The starting design is a helical minibinder of 86 residues, set against an acyl carrier protein from Nostocales.

Target sequence: MEEIKTITHSNRLKKLKVFEKVQSIVVEKLGIEPEKVTPLASFTKDFGADSLDTLELIVALEETFNIEISNQATTKLVTVQHTIDYISQKLEVDVELAN

Starting design: SSEEWKYVFLEFLYIVFGPEKVEEFVERFDEYQGGDDEDFEEVFEDLIETMKEVFGGELSEEDMERLEELLERRLRFFVRRRARRQ

Co-folded model of the target and the binder:
């Protein structure tokens, strides 16, 4: 029970670190105030990202986290939270496969 | 392989232009007799030239330059990353 809670807390900390980097990218690339970058915010609806802004975000995310994001995955990255969850899952898979 | 990163190129075009417009690029891309995988710069330049021929006028000149820069960044990232895993 205590080990399960420790693992869950560690996963929350990892997602917070992912969030901070995603927030920084959104602030830098889209000029959004940091306080407005919330988990439920939509890139297109709330931040007004167009197609080129979306590509800019994808490239920045790929470079920052050293991951590959497919076209199919990009259609699922509607909100900030979707992006955090996808990146966190991608990073966990890469670490486990390196074992 | 060159086929994998050429496919990555098409994915970006799909996001920007949508499926119907990308079909014209694919037809011209299939006519392209791509050369050596080791000559990334030549293949990339040919793909960009074709993109400008098919999609010139769909975007402003500024936006087209921005797209070209983004494509180059992504493709170089994928090529370097995949080379390290091989």
């Amino acid at each position: 029970m205590e080990e399960i809670k420790t693992i869950t807390h560690s996963n929350r900390l990892k997602k917070l670190k992912v969030f901070e980097k995603v927030q920084s990218i959104v602030v830098e690339k889209l000029g959004i105030e940091p306080e407005k970058v919330t988990p439920l915010a939509s890139f297109t609806k709330d931040f007004g990202a167009d197609s080129l802004d979306t590509l800019e975000l994808i490239v920045a995310l790929e470079e920052t986290f050293n991951i590959e994001i497919s076209n199919q995955a990009t259609t699922k990255l509607v909100t900030v939270q979707h992006t955090i969850d996808y990146i966190s899952q991608k990073l966990e898979v890469d670490v486990e496969l390196a074992n | 392989s060159s086929e994998e990163w050429k496919y990555v190129f098409l994915e970006f075009l799909y996001i920007v232009f949508g499926p119907e417009k990308v079909e014209e690029f694919v037809e011209r891309f299939d006519e392209y007799q791509g050369g050596d995988d080791e000559d990334f710069e030549e293949v990339f330049e040919d793909l960009i030239e074709t993109m400008k021929e098919v999609f010139g006028g769909e975007l402003s000149e500024e936006d087209m330059e921005r797209l070209e820069e983004l494509l180059e960044r992504r493709l170089r990232f994928f090529v370097r990353r995949r080379a390290r895993r091989q």

The binder meets the target with its first and fourth helices. Binder Phe12, Ile15, Val16, Leu67 and Leu70 gather around a greasy patch formed by target Leu52, Leu55 and Val59. Along the fourth helix, arginines pair with target Asp53, Glu56, Glu62, Glu63 and Glu68, while binder Phe77 and Phe78 lie by the target loop running from Asn66 to Ile69.

All structures and binding outcomes here are computed predictions, with nothing measured in the laboratory. Each round mutates the current lead, the best design so far, and is judged against it.

## Round 1: Position 77

What happens when binder phenylalanine 77 is changed to tyrosine?

Prediction: Binding is essentially unchanged. This fourth-helix ring lay against target Glu62, Glu63, Asn66 and Ile67. Tyrosine keeps the glutamate packing and hydrogen-bonds to the backbone of Glu62 and Ile67, but lost packing may offset those bonds. The starting design remains the lead.

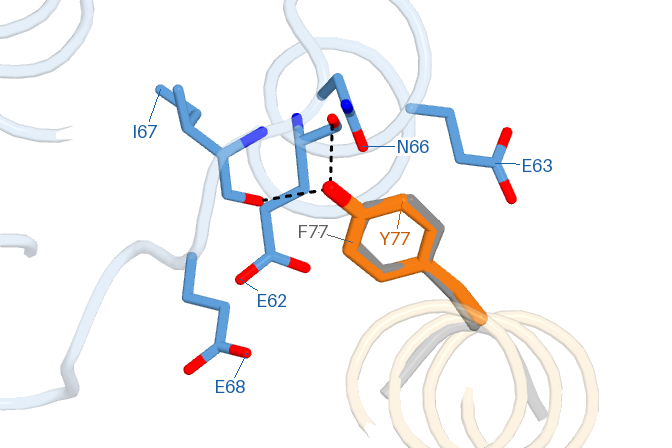
Phenylalanine 77 to tyrosine near target Glu62, Glu63 and Ile67, with the old side chain gray, the new one orange and target residues blue. Only one of the repeated predictions is pictured each time, with dashes for its possible hydrogen bonds; the text goes by what most predictions agree on, which may be fewer bonds.

## Round 2: Position 74

How does the design respond to mutating arginine 74 to lysine?

Prediction: Predicted binding is improved. From the middle of the fourth helix, lysine keeps arginine's salt bridge to target Glu62 and its hydrogen bond to the Ile69 backbone, while giving up contact with Val59. Its smaller charged tip may fit this site better, though no new contact explains the gain. Lys74 is carried forward.

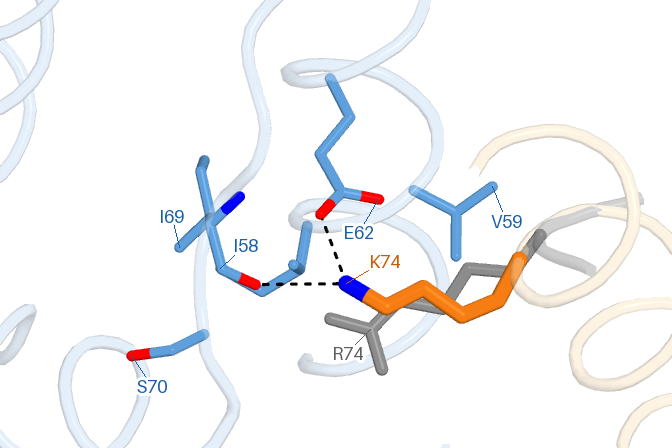
Arginine 74 to lysine beside target Val59, Glu62 and Ile69.

## Round 3: Position 12

What follows from changing phenylalanine 12 to lysine, in the first helix?

Prediction: The variant is far inferior by the score. The ring covered target Leu55, Val59 and Asn71. Of these, lysine keeps only Leu55. It also bonds to the Ile69 backbone, while binder Lys74 loses its own bond there. A flexible, charged chain is probably poor cover for a hydrophobic patch. Phe12 stays.

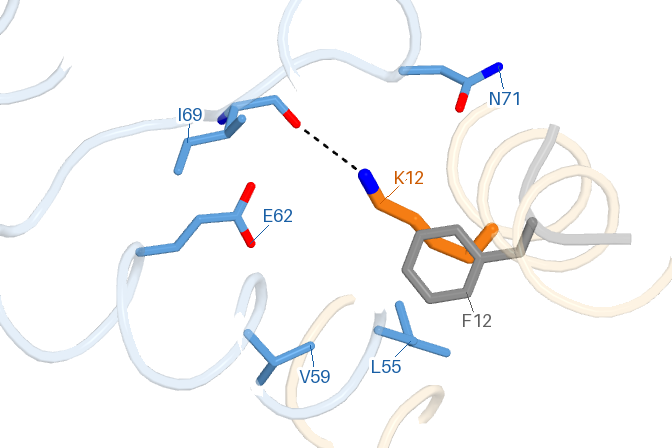
Phenylalanine 12 to lysine among target Leu55, Val59, Ile69 and Asn71.

## Round 4: Position 16

One turn further along, what does valine 16 to asparagine do?

Prediction: Predicted binding is sharply reduced. Valine only grazed target Ser51, Leu52 and Leu55, and asparagine brushes Ser51 alone. Neighboring binder Ile15, however, loses its backbone hydrogen bond to Ser51 and its packing on Leu55. A polar amide may unsettle this greasy edge of the interface. The lead keeps Val16.

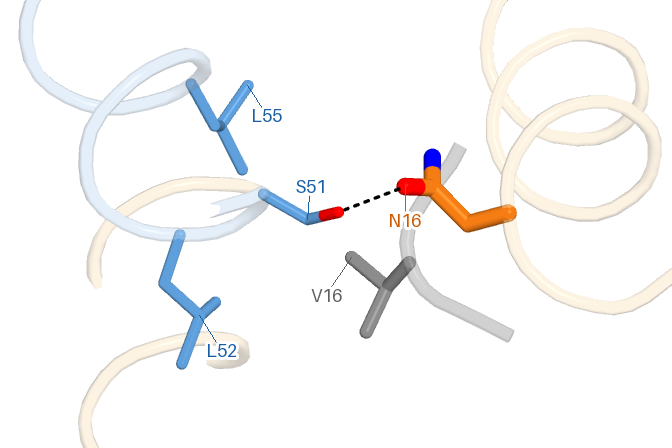
Valine 16 to asparagine near target Ser51, Leu52 and Leu55.

## Round 5: Positions 73 and 81

What comes of pairing arginine 73 to tryptophan with arginine 81 to tyrosine?

Prediction: The pair is computed to be strongly unfavorable. Trp73 rests on target Val59, Glu62 and Glu63 but cannot make arginine's salt bridge to Glu63. Tyr81 trades a hydrogen bond to the target's Asn66 backbone for one to Asp94. Removing positive charge from the fourth helix plausibly hurts on this acidic surface, although neither mutation can be singled out. Both are dropped.

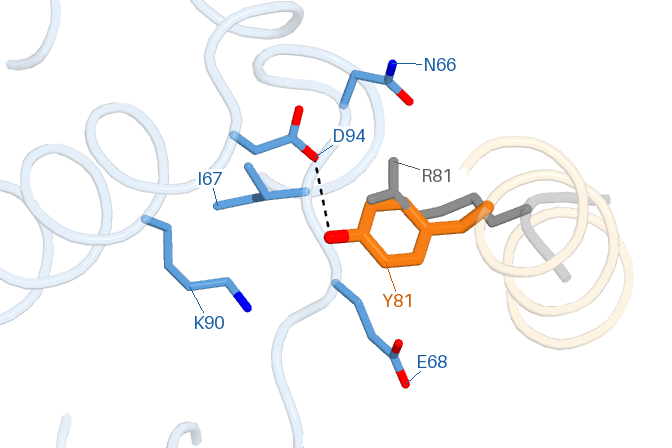
Arginine 81 to tyrosine near target Asn66, Ile67, Glu68 and Asp94.

## Round 6: Positions 67 and 70

How does the binder fare with leucine 67 to lysine and leucine 70 to phenylalanine?

Prediction: Together they are predicted to impair binding severely, and no reliable bound arrangement emerges. In the lead, these fourth-helix leucines cover the target's greasy patch, Leu67 touching Leu52 and Leu70 touching Leu55, Glu56 and Val59. Added charge, added bulk or both could be responsible. The leucines stay.

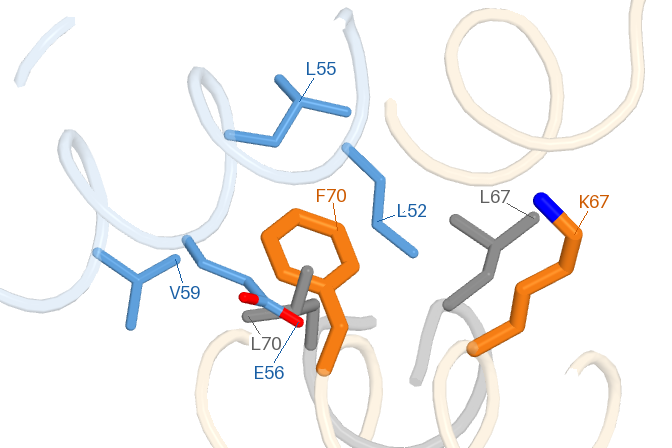
Leucine 67 to lysine and leucine 70 to phenylalanine, with target Leu52, Leu55, Glu56 and Val59.

## Round 7: Position 70

What is the effect of leucine 70 to glutamate?

Prediction: Predicted binding is greatly reduced, and the binder's placement is again uncertain. In the lead's arrangement, a carboxylate here would press against hydrophobic target Leu55 and Val59 and sit beside the like charge of Glu56. Burial and repulsion probably both count against it. Leu70 is retained.

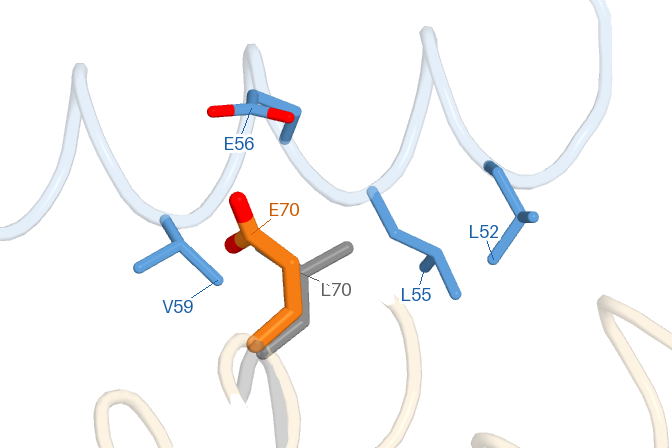
Leucine 70 to glutamate, with the variant laid onto the earlier design's pose beside target Leu55, Glu56 and Val59.

## Round 8: Positions 12 and 70

What if phenylalanine 12 to tyrosine accompanies leucine 70 to phenylalanine?

Prediction: By the score, this combination is markedly inferior. Tyr12 gains a hydrogen bond to target Asn71 but leaves Val59, while Phe70 keeps target Leu55 and Val59 but leaves Glu56. Binder Ile15 also loses its bond to target Ser51. Larger side chains may crowd the shared patch, though their separate effects are unknown. Neither is kept.

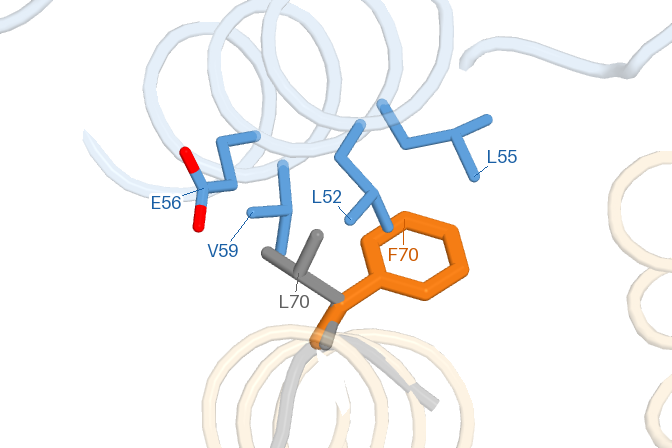
Leucine 70 to phenylalanine against target Leu52, Leu55, Glu56 and Val59.

## Round 9: Position 84

Near the binder's C-terminus, what does arginine 84 to glutamine do?

Prediction: Binding comes out about the same. Arginine only skimmed target Asn66, and glutamine makes no lasting contact. This charge had no acidic partner on the target, which may be why it is dispensable. The lead stands.

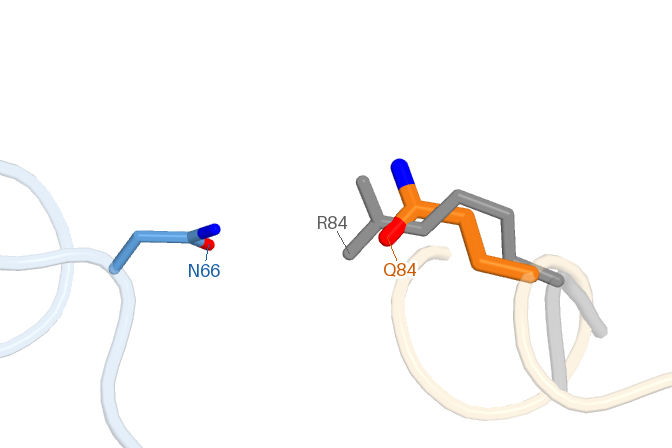
Arginine 84 to glutamine near target Asn66.

## Round 10: Positions 74 and 82

What results from lysine 74 to alanine together with arginine 82 to glutamate?

Prediction: The change is computed to be unfavorable. Ala74 touches target Val59 but cannot reproduce lysine's salt bridge to Glu62 or its bond to the Ile69 backbone. At binder position 82, a salt bridge to target Glu68 becomes an encounter between negative charges. Either could weaken the match to this acidic surface, and both mutations are discarded.

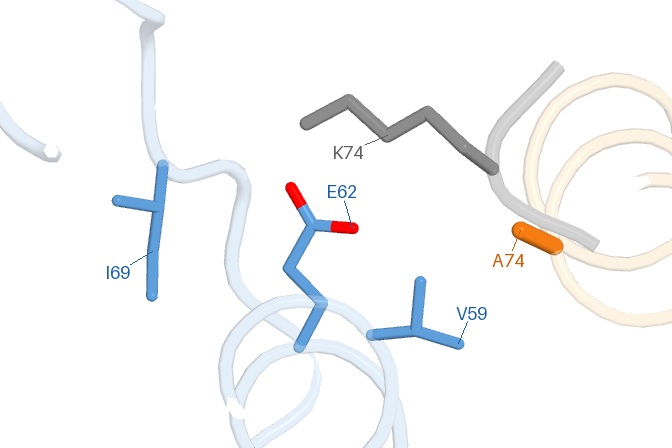
Lysine 74 to alanine near target Val59, Glu62 and Ile69.

## Round 11: Position 11

In the first helix, how does glutamate 11 to histidine play out?

Prediction: Predicted binding is little changed. Glutamate both touched and hydrogen-bonded to target Asn71, whereas histidine only touches it. Binder Ile15 also slips away from Asn71. The hydrogen bond seems to contribute little, perhaps because water competes for it. With no gain, Glu11 remains.

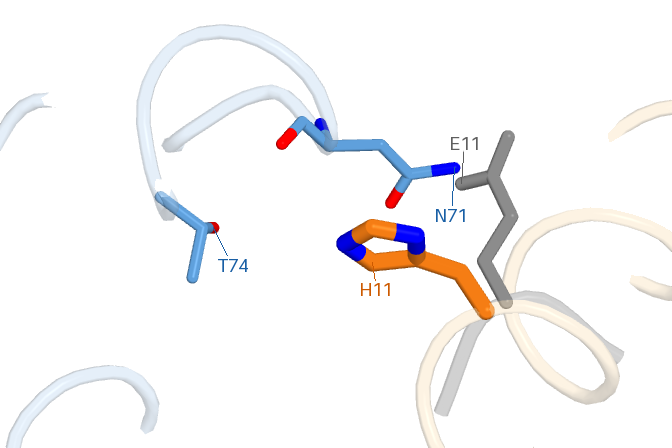
Glutamate 11 to histidine beside target Asn71 and Thr74.

## Round 12: Position 81

What difference does arginine 81 to leucine make?

Prediction: The variant is level with the lead by the score. Leucine gives up the hydrogen bond to the target's Asn66 backbone, keeps contact with Ile67 and adds contact with Glu68. Packing may compensate for the lost bond. Positive charge thus appears optional here, hinting that round 5's decline came from Trp73 or from tyrosine's bulk. Arg81 stays.

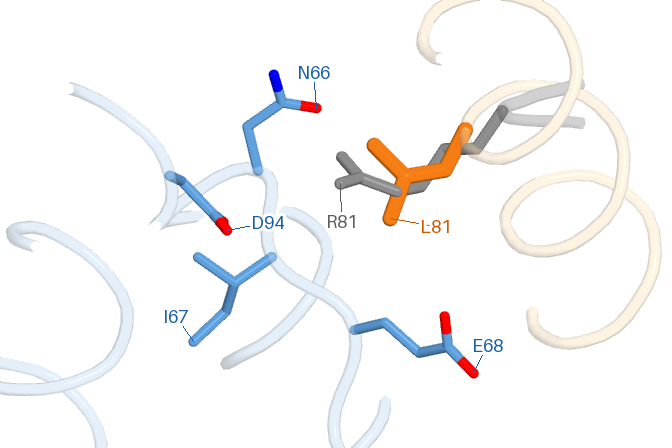
Arginine 81 to leucine by target Asn66, Ile67 and Glu68.

## Round 13: Position 74

What does lysine 74 to alanine do by itself?

Prediction: It is predicted to impair binding greatly. The links to target Glu62 and Ile69 vanish, alanine finds no stable partner, and the binder shifts. Binder Leu70 leaves target Val59, and Ile15 leaves Ser51 and Asn71. Lysine therefore appears to anchor the arrangement, and it is kept. Why round 10 suffered less with the same mutation is not clear from the contacts.

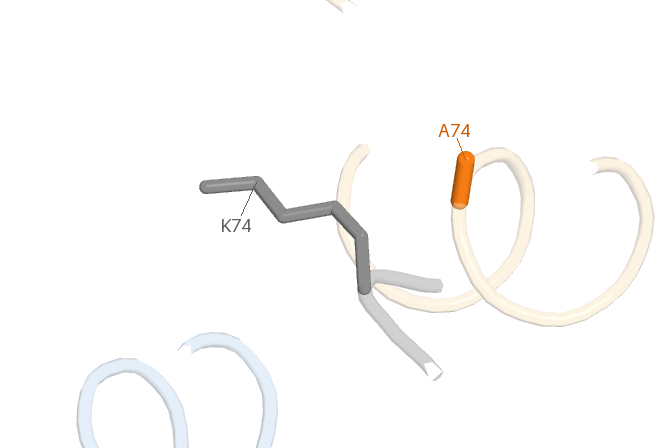
Lysine 74 to alanine, with the old binder laid onto the new pose and no target residue close enough to draw.

## Round 14: Positions 77 and 84

How does phenylalanine 77 to serine combine with arginine 84 to glutamine?

Prediction: The combination is superior by the score. Serine abandons the ring's contacts with target Glu62, Asn66 and Ile67, and neither new residue holds onto the target. Binder Arg81, however, gains a hydrogen bond to the target's Ile67 backbone, perhaps because the ring no longer obstructs it. Gln84 alone was neutral in round 9, which points toward Ser77, although serine is not tested separately. Both enter the current lead.

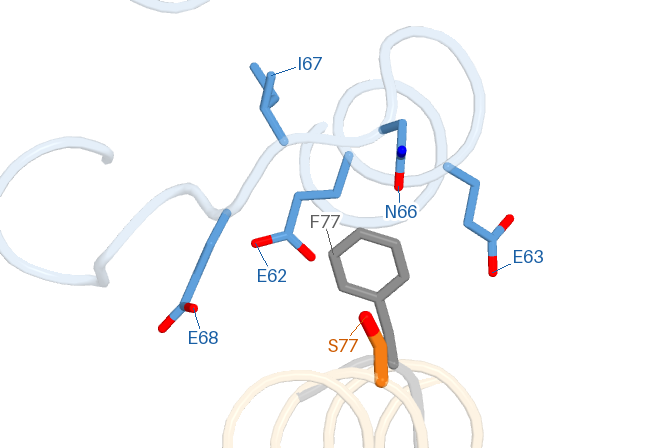
Phenylalanine 77 to serine near target Glu62, Asn66 and Ile67.

## Round 15: Position 12

On this new lead, what does phenylalanine 12 to lysine do?

Prediction: Predicted binding is again heavily reduced. Lysine keeps contact with target Leu55 and forms a salt bridge to Glu62, but leaves Val59. Binder Glu11 and Ile15 lose their hydrogen bonds to target Asn71 and Ser51. As in round 3, a new polar link apparently cannot replace the ring's hydrophobic cover. Phe12 is retained.

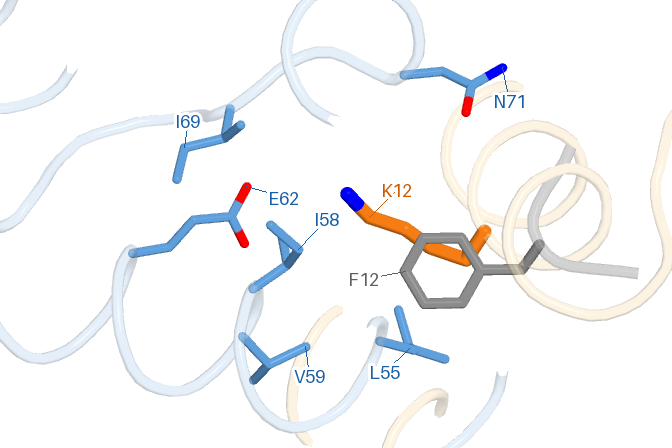
Phenylalanine 12 to lysine among target Leu55, Val59 and Glu62.

## Round 16: Positions 9 and 42

What is the outcome of phenylalanine 9 to leucine plus glutamate 42 to lysine?

Prediction: The pair is computed to be highly unfavorable. These positions, in the first and third helices, make no sustained target contact before or after. Elsewhere, binder Glu11 and Arg81 lose hydrogen bonds to target Asn71 and Asn66. Direct contacts do not explain the decline, though a disturbance of the binder's own fold might. Neither mutation is adopted.

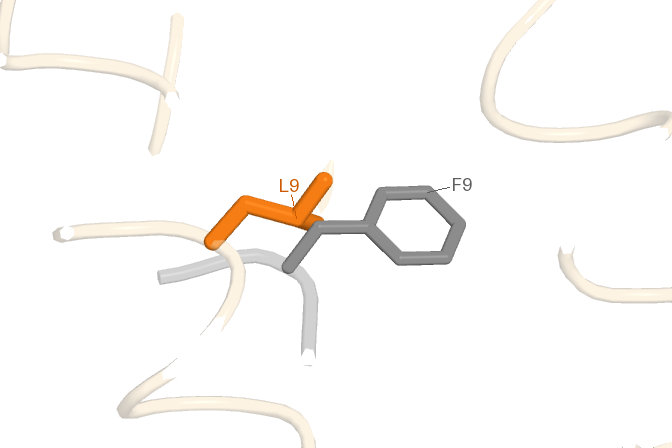
Phenylalanine 9 to leucine, with no target residue close enough to draw.

## What the target wants

The best design is the lead from round 14, carrying arginine 74 to lysine, phenylalanine 77 to serine and arginine 84 to glutamine. Its predicted binding is improved over the start, and its interface is modelled with confidence.

Final design: SSEEWKYVFLEFLYIVFGPEKVEEFVERFDEYQGGDDEDFEEVFEDLIETMKEVFGGELSEEDMERLEELLERKLRSFVRRRAQRQ

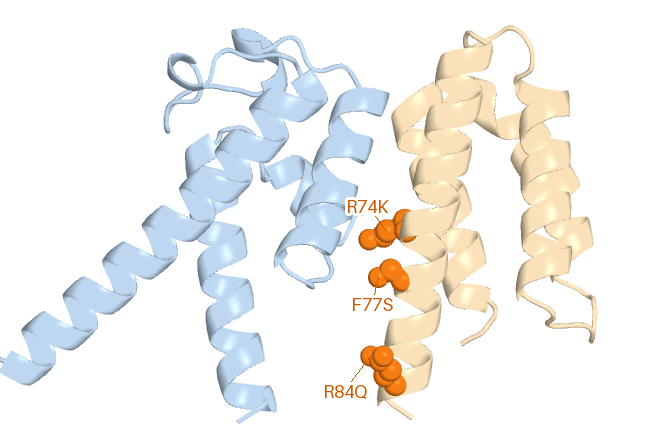
The final complex, with the target pale blue, the binder pale orange and side chains that differ from the start as orange spheres.

The predictions favor a hydrophobic center over target Leu52, Leu55 and Val59, supplied by binder Phe12, Ile15, Leu67 and Leu70, with Val16 at its edge. Around it, they favor positive side chains facing the target's acids, most clearly Lys74, which reaches both Glu62 and the Ile69 backbone. Binder Arg66, Arg73 and Arg82 also form salt bridges, though none is tested alone. A small polar residue appears to suit position 77, while positions 11, 81 and 84 tolerate some substitution.

The predictions argue against charge at binder positions 12 and 70, asparagine at 16, alanine at 74, and enlarging 12 and 70 together. Even residues away from the target deserve caution, since changing 9 and 42 together sharply lowers predicted binding.